Student: What surface does this minibinder cover on its target, a metal-binding protein from Pseudomonadota?

Target: MSRNRLIKCLSGGLLAAYSLSALAAPTIDVHSDPNCGCCSDWVAHLEEAGFDVNHHRDGDVRAIKMANGVSPELASCHTALVDGYVIEGHVPASDIKRLLEERPDVVGLTVPGMPHGSPGMETGRVDDYAVLSWTRNDSPPAIFSEYTQ

Starting binder: MKKKEYEKLADEIMKGYVGAYGGGSSLKKVIEEKLDELDENKAEDFLLSISEYMSKGDKIDILEIGLDYIKKHPDKKYKKLYKKVKKKLKKLR

Predicted structure:
Amino acid sequence: MSRNRLIKCLSGGLLAAYSLSALAAPTIDVHSDPNCGCCSDWVAHLEEAGFDVNHHRDGDVRAIKMANGVSPELASCHTALVDGYVIEGHVPASDIKRLLEERPDVVGLTVPGMPHGSPGMETGRVDDYAVLSWTRNDSPPAIFSEYTQ
Amino acid sequence: MKKKEYEKLADEIMKGYVGAYGGGSSLKKVIEEKLDELDENKAEDFLLSISEYMSKGDKIDILEIGLDYIKKHPDKKYKKLYKKVKKKLKKLR
């Protein structure tokens, strides 16, 4: 959001006009291998939630993970970038929205692997899984959200 | 192969696709390498059974990889399998 937003004025009225009408969803750049149907289904989930998504299927996903601090234990099938954050794997759109609202001092969020029942992984089975955040230091990843039966 | 064994194999393929320490291998490469090992009847079991444990998008990809593999390997007599895979893809799309 810039000071040039289409919202008329925060200072002149109720904050309700400021909070809703001028907010464009940030663009998410998603990187995957060419043959990743679950990645495409995840992209659809983000688009349904209001994100604008650029899906790149022709890059070196491994190099992108390495450049962005995605270690093997954090890894999933795709890596996305949004507003300086890394989003690794099948992270629910609601958690991405919370990340961008709260703006914690983390590298990003990950759902390691491809848990059944996570967004884009609707296989008919449902795993328990967590969304983890991580930092550049040696501290263990922290739980950002949990999805349990 | 039993259904439970195909479910485990599907999970192992997708886990290997992600890779433990540097991202995943291409799904196309993993599926094609498996198809190279199998005769026609086992290839049918593999493609049609394993895809049932995948998400819709991955199921479509695996079956499309199978069709492309058959077209590229005419020395393998997959004519019956080609028809079955095309029929299944039509239902998914």

Tutor: Mostly loops. The binder's first helix sets M14 and V18 against target M114, and E7 and D11 against target R125. Its fourth helix meets target N35 through C38, while its loop residue Y21 rests on target P72. Every structure here, like every gain, loss or tie, is a computational estimate rather than a measurement.

Student: I can only afford candidates that improve binding. Does Y17H+G24S qualify?

Tutor: It qualifies; predicted binding rises, so both substitutions stay. Binder Y17 touches target D33 and C36 and hydrogen-bonds to the target's N35 backbone, whereas the smaller histidine leans on target M114. Binder position 24 makes no lasting contact either way. The contacts don't clearly explain the gain.

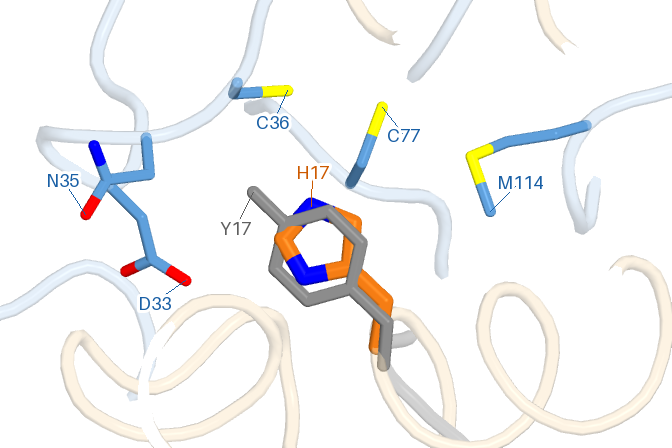
Y17H is shown with the old side chain gray, the new one orange, and target D33, N35, C36 and M114 blue. These views use one predicted model apiece and draw its polar contacts as dashes; some don't hold up in repeat predictions, and the text doesn't count them.

Student: True or false: E7Y+D58E would cost some binding.

Tutor: True, the predicted loss is large, and no reliable bound arrangement emerges. Tyrosine cannot keep binder E7's salt bridge to target R125, and the longer glutamate may misfit where binder D58 hydrogen-bonds to the target's G37 and C38 backbone. Either could be responsible.

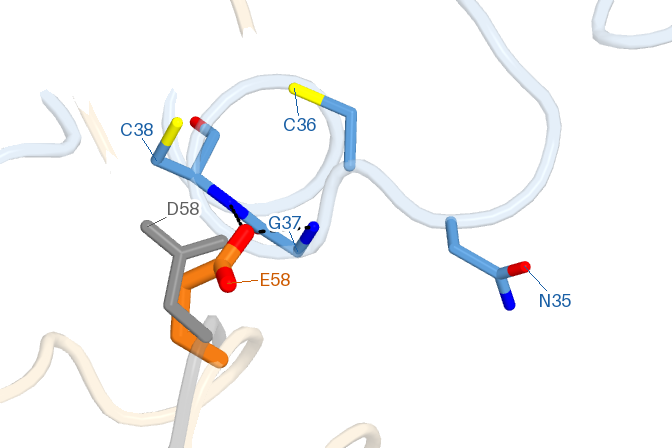
D58E appears beside target G37 and C38.

Student: What happens to binding with A20D+D61S?

Tutor: It is predicted to rise, and both substitutions carry forward. In the fourth helix, serine hydrogen-bonds to the target backbone at N35, replacing aspartate's bonds at C36 and G37. Binder position 20 stays peripheral, though neighboring Y21 gains contact with target M66. The credit can't be divided.

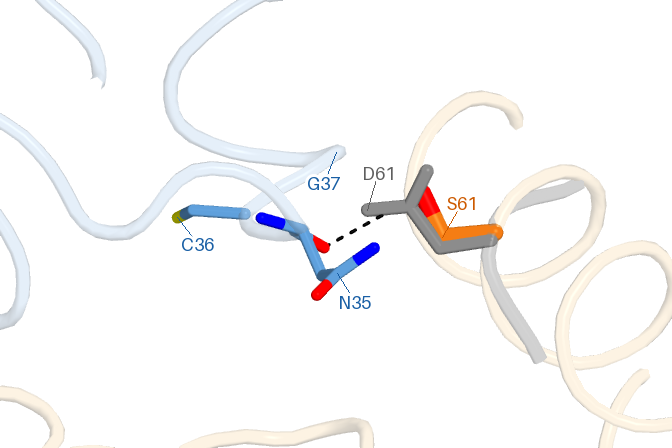
D61S is drawn with target N35, C36 and G37.

Student: True or false: S26R+Y53D binds less tightly than the best design so far.

Tutor: True, much less tightly in the prediction. Both positions are peripheral, yet binder E7 and D11 lose their hold on target R125. A new carboxylate at binder position 53 might disturb that charged cluster.

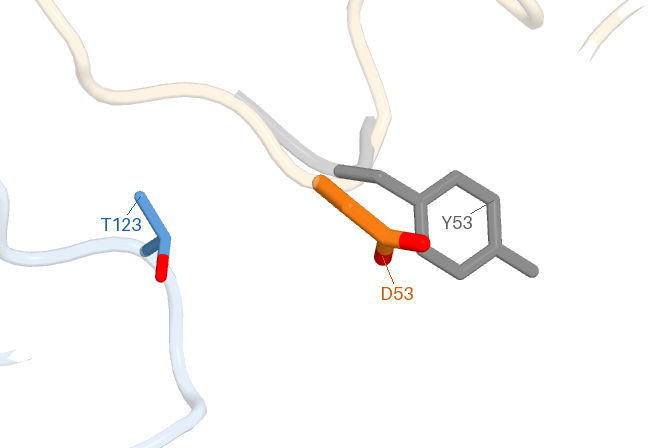
Y53D appears near target T123.

Student: My supervisor asks whether D11H+Y21L makes a better binder.

Tutor: No, it is predicted to be far poorer. Histidine loses binder D11's salt bridge to target R125 and hydrogen bond to target H116. Leucine keeps some packing but lacks the hydroxyl that links binder Y21 to the target's V70 backbone. Both losses plausibly matter.

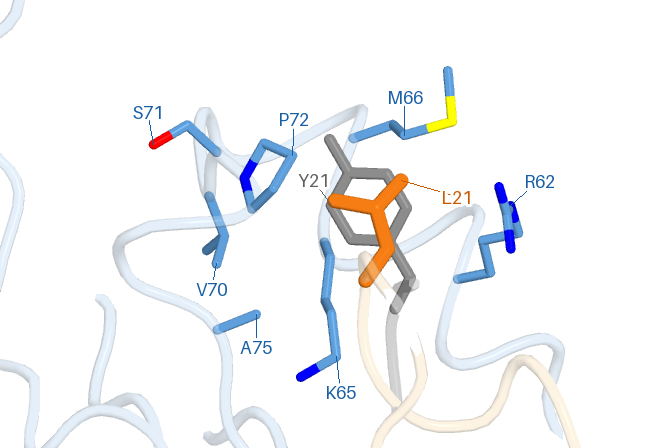
Y21L is shown among target R62, K65, V70 and P72.

Student: Does E7K+Y21M earn a place in my budget?

Tutor: It doesn't; predicted binding is about flat, so neither stays. Lysine brings a like charge near target R125. Methionine loses the hydrogen bond but lies against target K65, S71 and P72, perhaps fitting better than branched leucine.

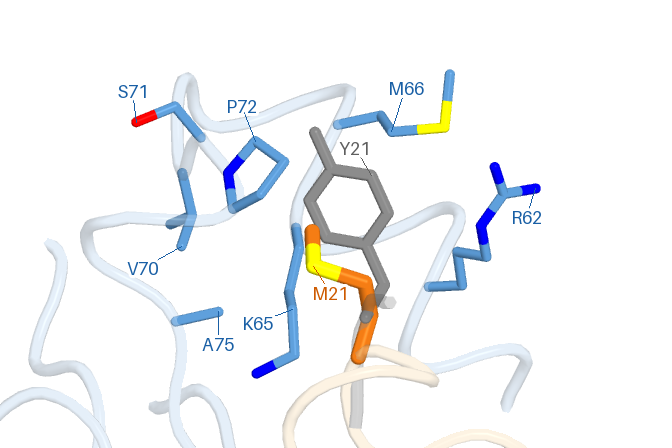
Y21M appears with target K65, S71 and P72.

Student: True or false: L9I+K42E would sacrifice some binding.

Tutor: False; it gains predicted binding and becomes the best design so far. Neither helical position steadily touches the target before or after, although binder Y53's backbone now hydrogen-bonds to target R125. The effect may be indirect, through how the helices settle.

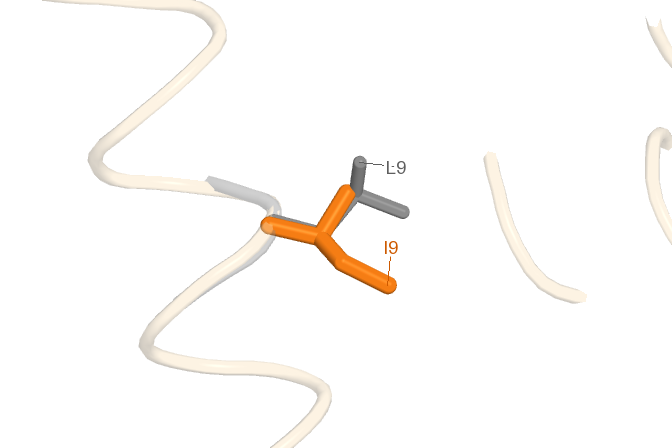
L9I is shown with no target residue close enough to draw.

Student: How does binding respond to M14W+S55Q?

Tutor: It is predicted to fall sharply. Tryptophan spreads beyond target M114 to H116, M121 and T123, while glutamine, replacing a loosely placed loop serine, reaches target C38 and G120. But binder V18 loses target C77, and binder Y53 loses its hydrogen bond. The added bulk may displace established contacts.

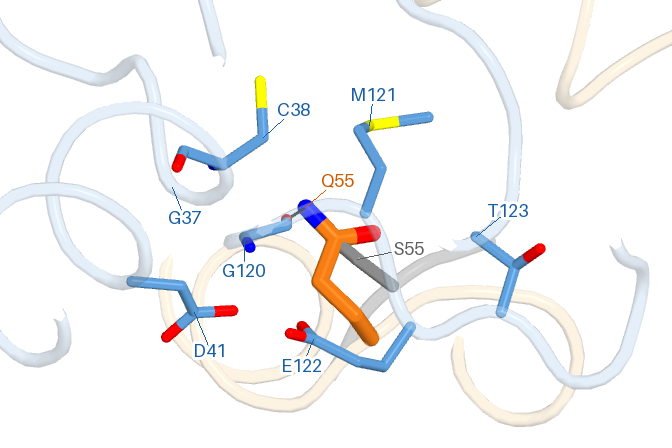
S55Q is drawn near target C38, G120 and M121.

Student: True or false: Y21L+Y53F holds the target less tightly than the best design so far.

Tutor: True, by a wide computed margin. Binder Y21 by now hydrogen-bonds to the target backbone at K65, M66 and V70, which leucine's side chain cannot do. Binder position 53 also loses its bond to target R125.

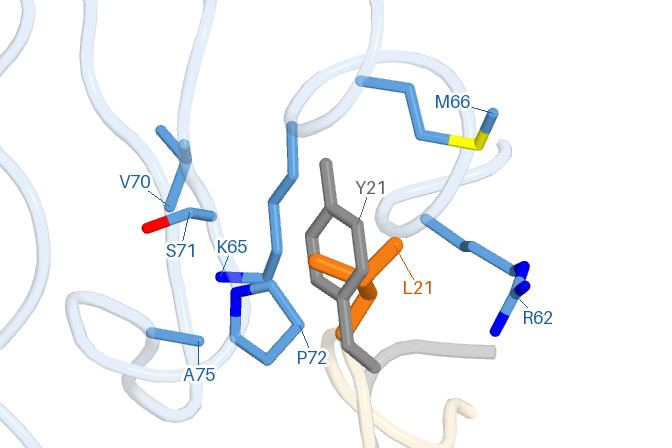
Y21L appears beside target K65, M66 and V70.

Student: Is Y21L+L27M a better binder than the best design so far?

Tutor: No, a much poorer one by prediction. In the second helix, methionine touches target N35 just as binder L27 does. Binder L21 bonds through its backbone to target R62, but that probably fails to replace tyrosine's hydrogen bonds.

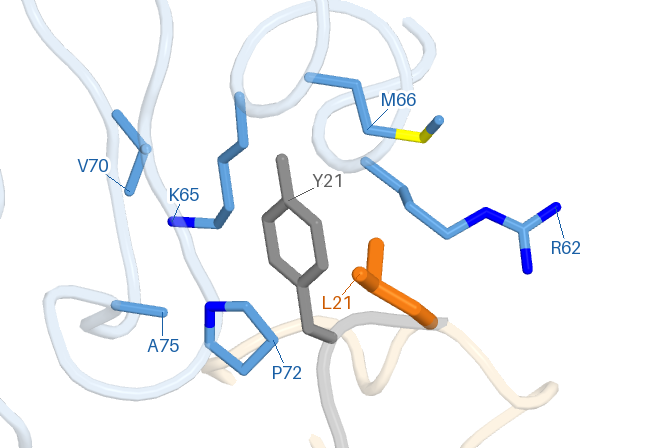
Y21L is drawn with target R62, M66 and P72.

Student: Would V18Q+Y21R be worth paying for?

Tutor: No; predicted binding drops steeply. Binder V18 nestles against target S76, C77 and M114, and glutamine keeps only the last while bonding to the target's A75 backbone. Arginine merely grazes target R62, possibly repelled by it and target K65.

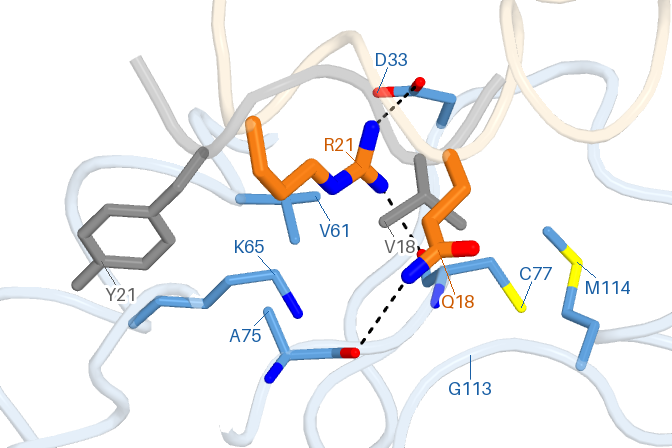
V18Q+Y21R appears among target K65, A75, C77 and M114.

Student: True or false: L27M+L48Y would give up some binding.

Tutor: True, a great deal, as modelled. Binder position 27 still meets target N35, and position 48 stays off the interface, yet binder V18 loses target C77 and M114. A bulkier residue in the third helix might shift the fold.

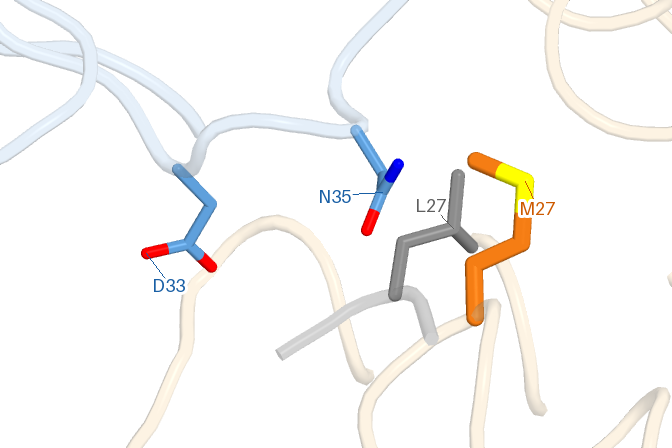
L27M is shown beside target D33 and N35.

Student: What does G16A+Y53F do to binding?

Tutor: It is expected to go down. Binder position 16, in the first helix, has no stable target contact either way. F53 loses the binder's hydrogen bond to target R125, but that bond comes from the backbone, so any role for the missing hydroxyl is presumably indirect.

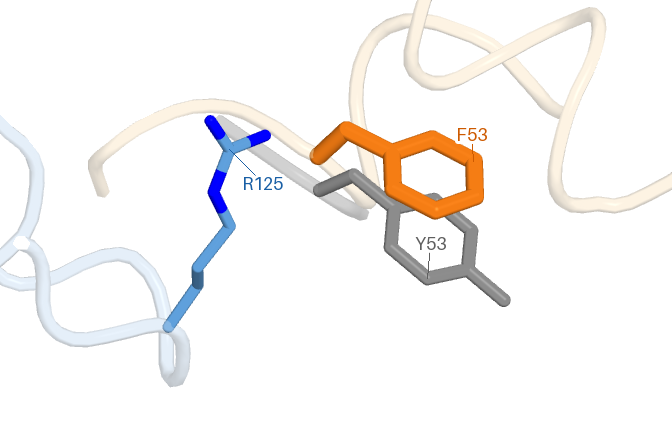
Y53F appears next to target R125.

Student: True or false: Y21L+V85L binds more weakly than the best design so far.

Tutor: True, predicted binding is weaker. Leucine touches target R62, M66 and P72 without tyrosine's hydrogen bonds, while binder position 85, in the fifth helix, stays off the interface. Y21L losing with different partners suggests that leucine itself is a liability.

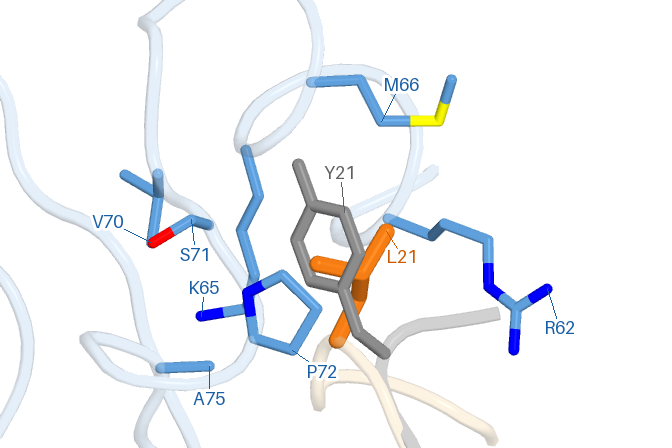
Y21L is shown near target R62, M66, V70 and P72.

Student: Can I tell my supervisor that L27D+S55R is the better binder?

Tutor: No, it is predicted to be far poorer, with no dependable complex to inspect. Aspartate puts charge where binder L27 rests on target N35, and arginine may crowd the space by target C38 and G120 that binder S55 only brushes.

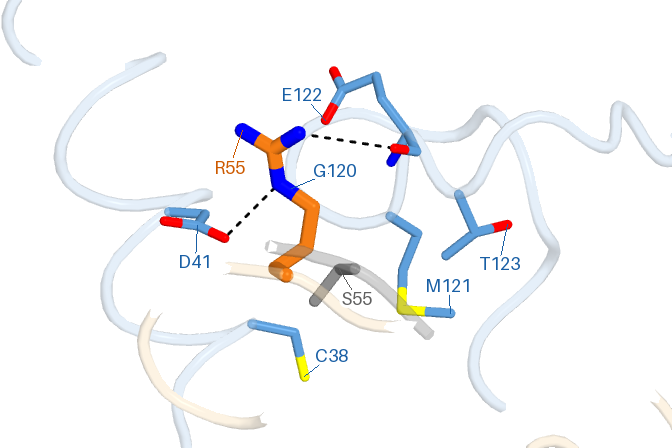
S55R is drawn with target C38, D41, G120 and E122.

Student: Does S26E+S61N qualify as an improvement?

Tutor: It doesn't; computed binding falls a long way. Glutamate finds no steady partner where binder S26 skims target D33. Asparagine loses binder S61's bond to the target's N35 backbone, perhaps because its geometry suits that loop less well.

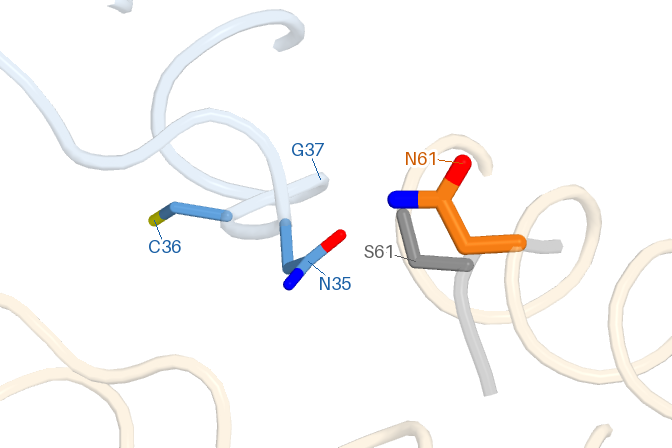
S61N appears alongside target N35, C36 and G37.

Student: True or false: L48F+Y53F would cost binding.

Tutor: True, predicted binding declines. Binder position 48 remains off the interface, F53 again lacks the bond to target R125, and binder D11 loses target H116. Every candidate replacing binder Y53 fares worse, though none changes it alone.

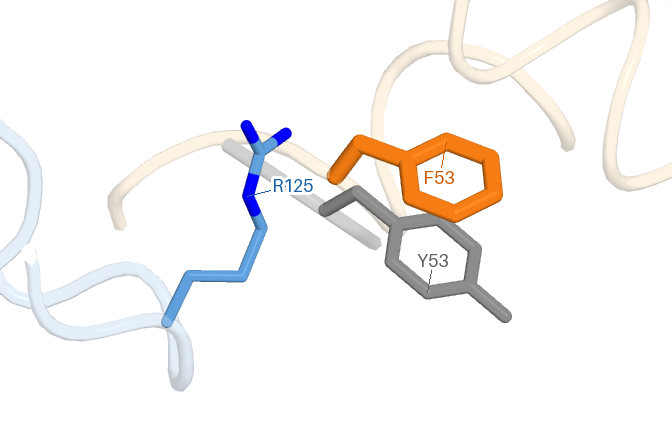
Y53F is drawn with target R125.

Student: Which design is best overall?

Tutor: The one carrying Y17H+G24S, A20D+D61S and L9I+K42E, predicted to bind far better than the start.

Its sequence: MKKKEYEKIADEIMKGHVGDYGGSSSLKKVIEEKLDELDENEAEDFLLSISEYMSKGDKISILEIGLDYIKKHPDKKYKKLYKKVKKKLKKLR

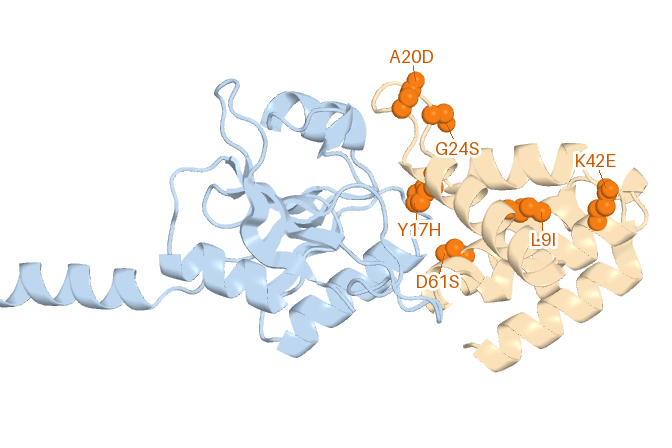
The final complex shows the target pale blue, the binder pale orange, and side chains that differ from the start as orange spheres.

Student: So what does this target want from a binder?

Tutor: The predictions favor aspartate at binder position 11 for target H116 and R125, and modest hydrophobic side chains at binder 14 and 18 for target M114. They favor tyrosine at binder 21, packing and hydrogen-bonding along target K65 to P72, though methionine seems tolerated. Binder D58 and the small S61 suit the target backbone from N35 to C38, and binder Y53 is worth keeping near target R125.

They disfavor leucine or arginine at binder 21, extra bulk at 14, 48 or 55, and a polar side chain at 18. Because the substitutions come in pairs, each single-position preference remains an inference.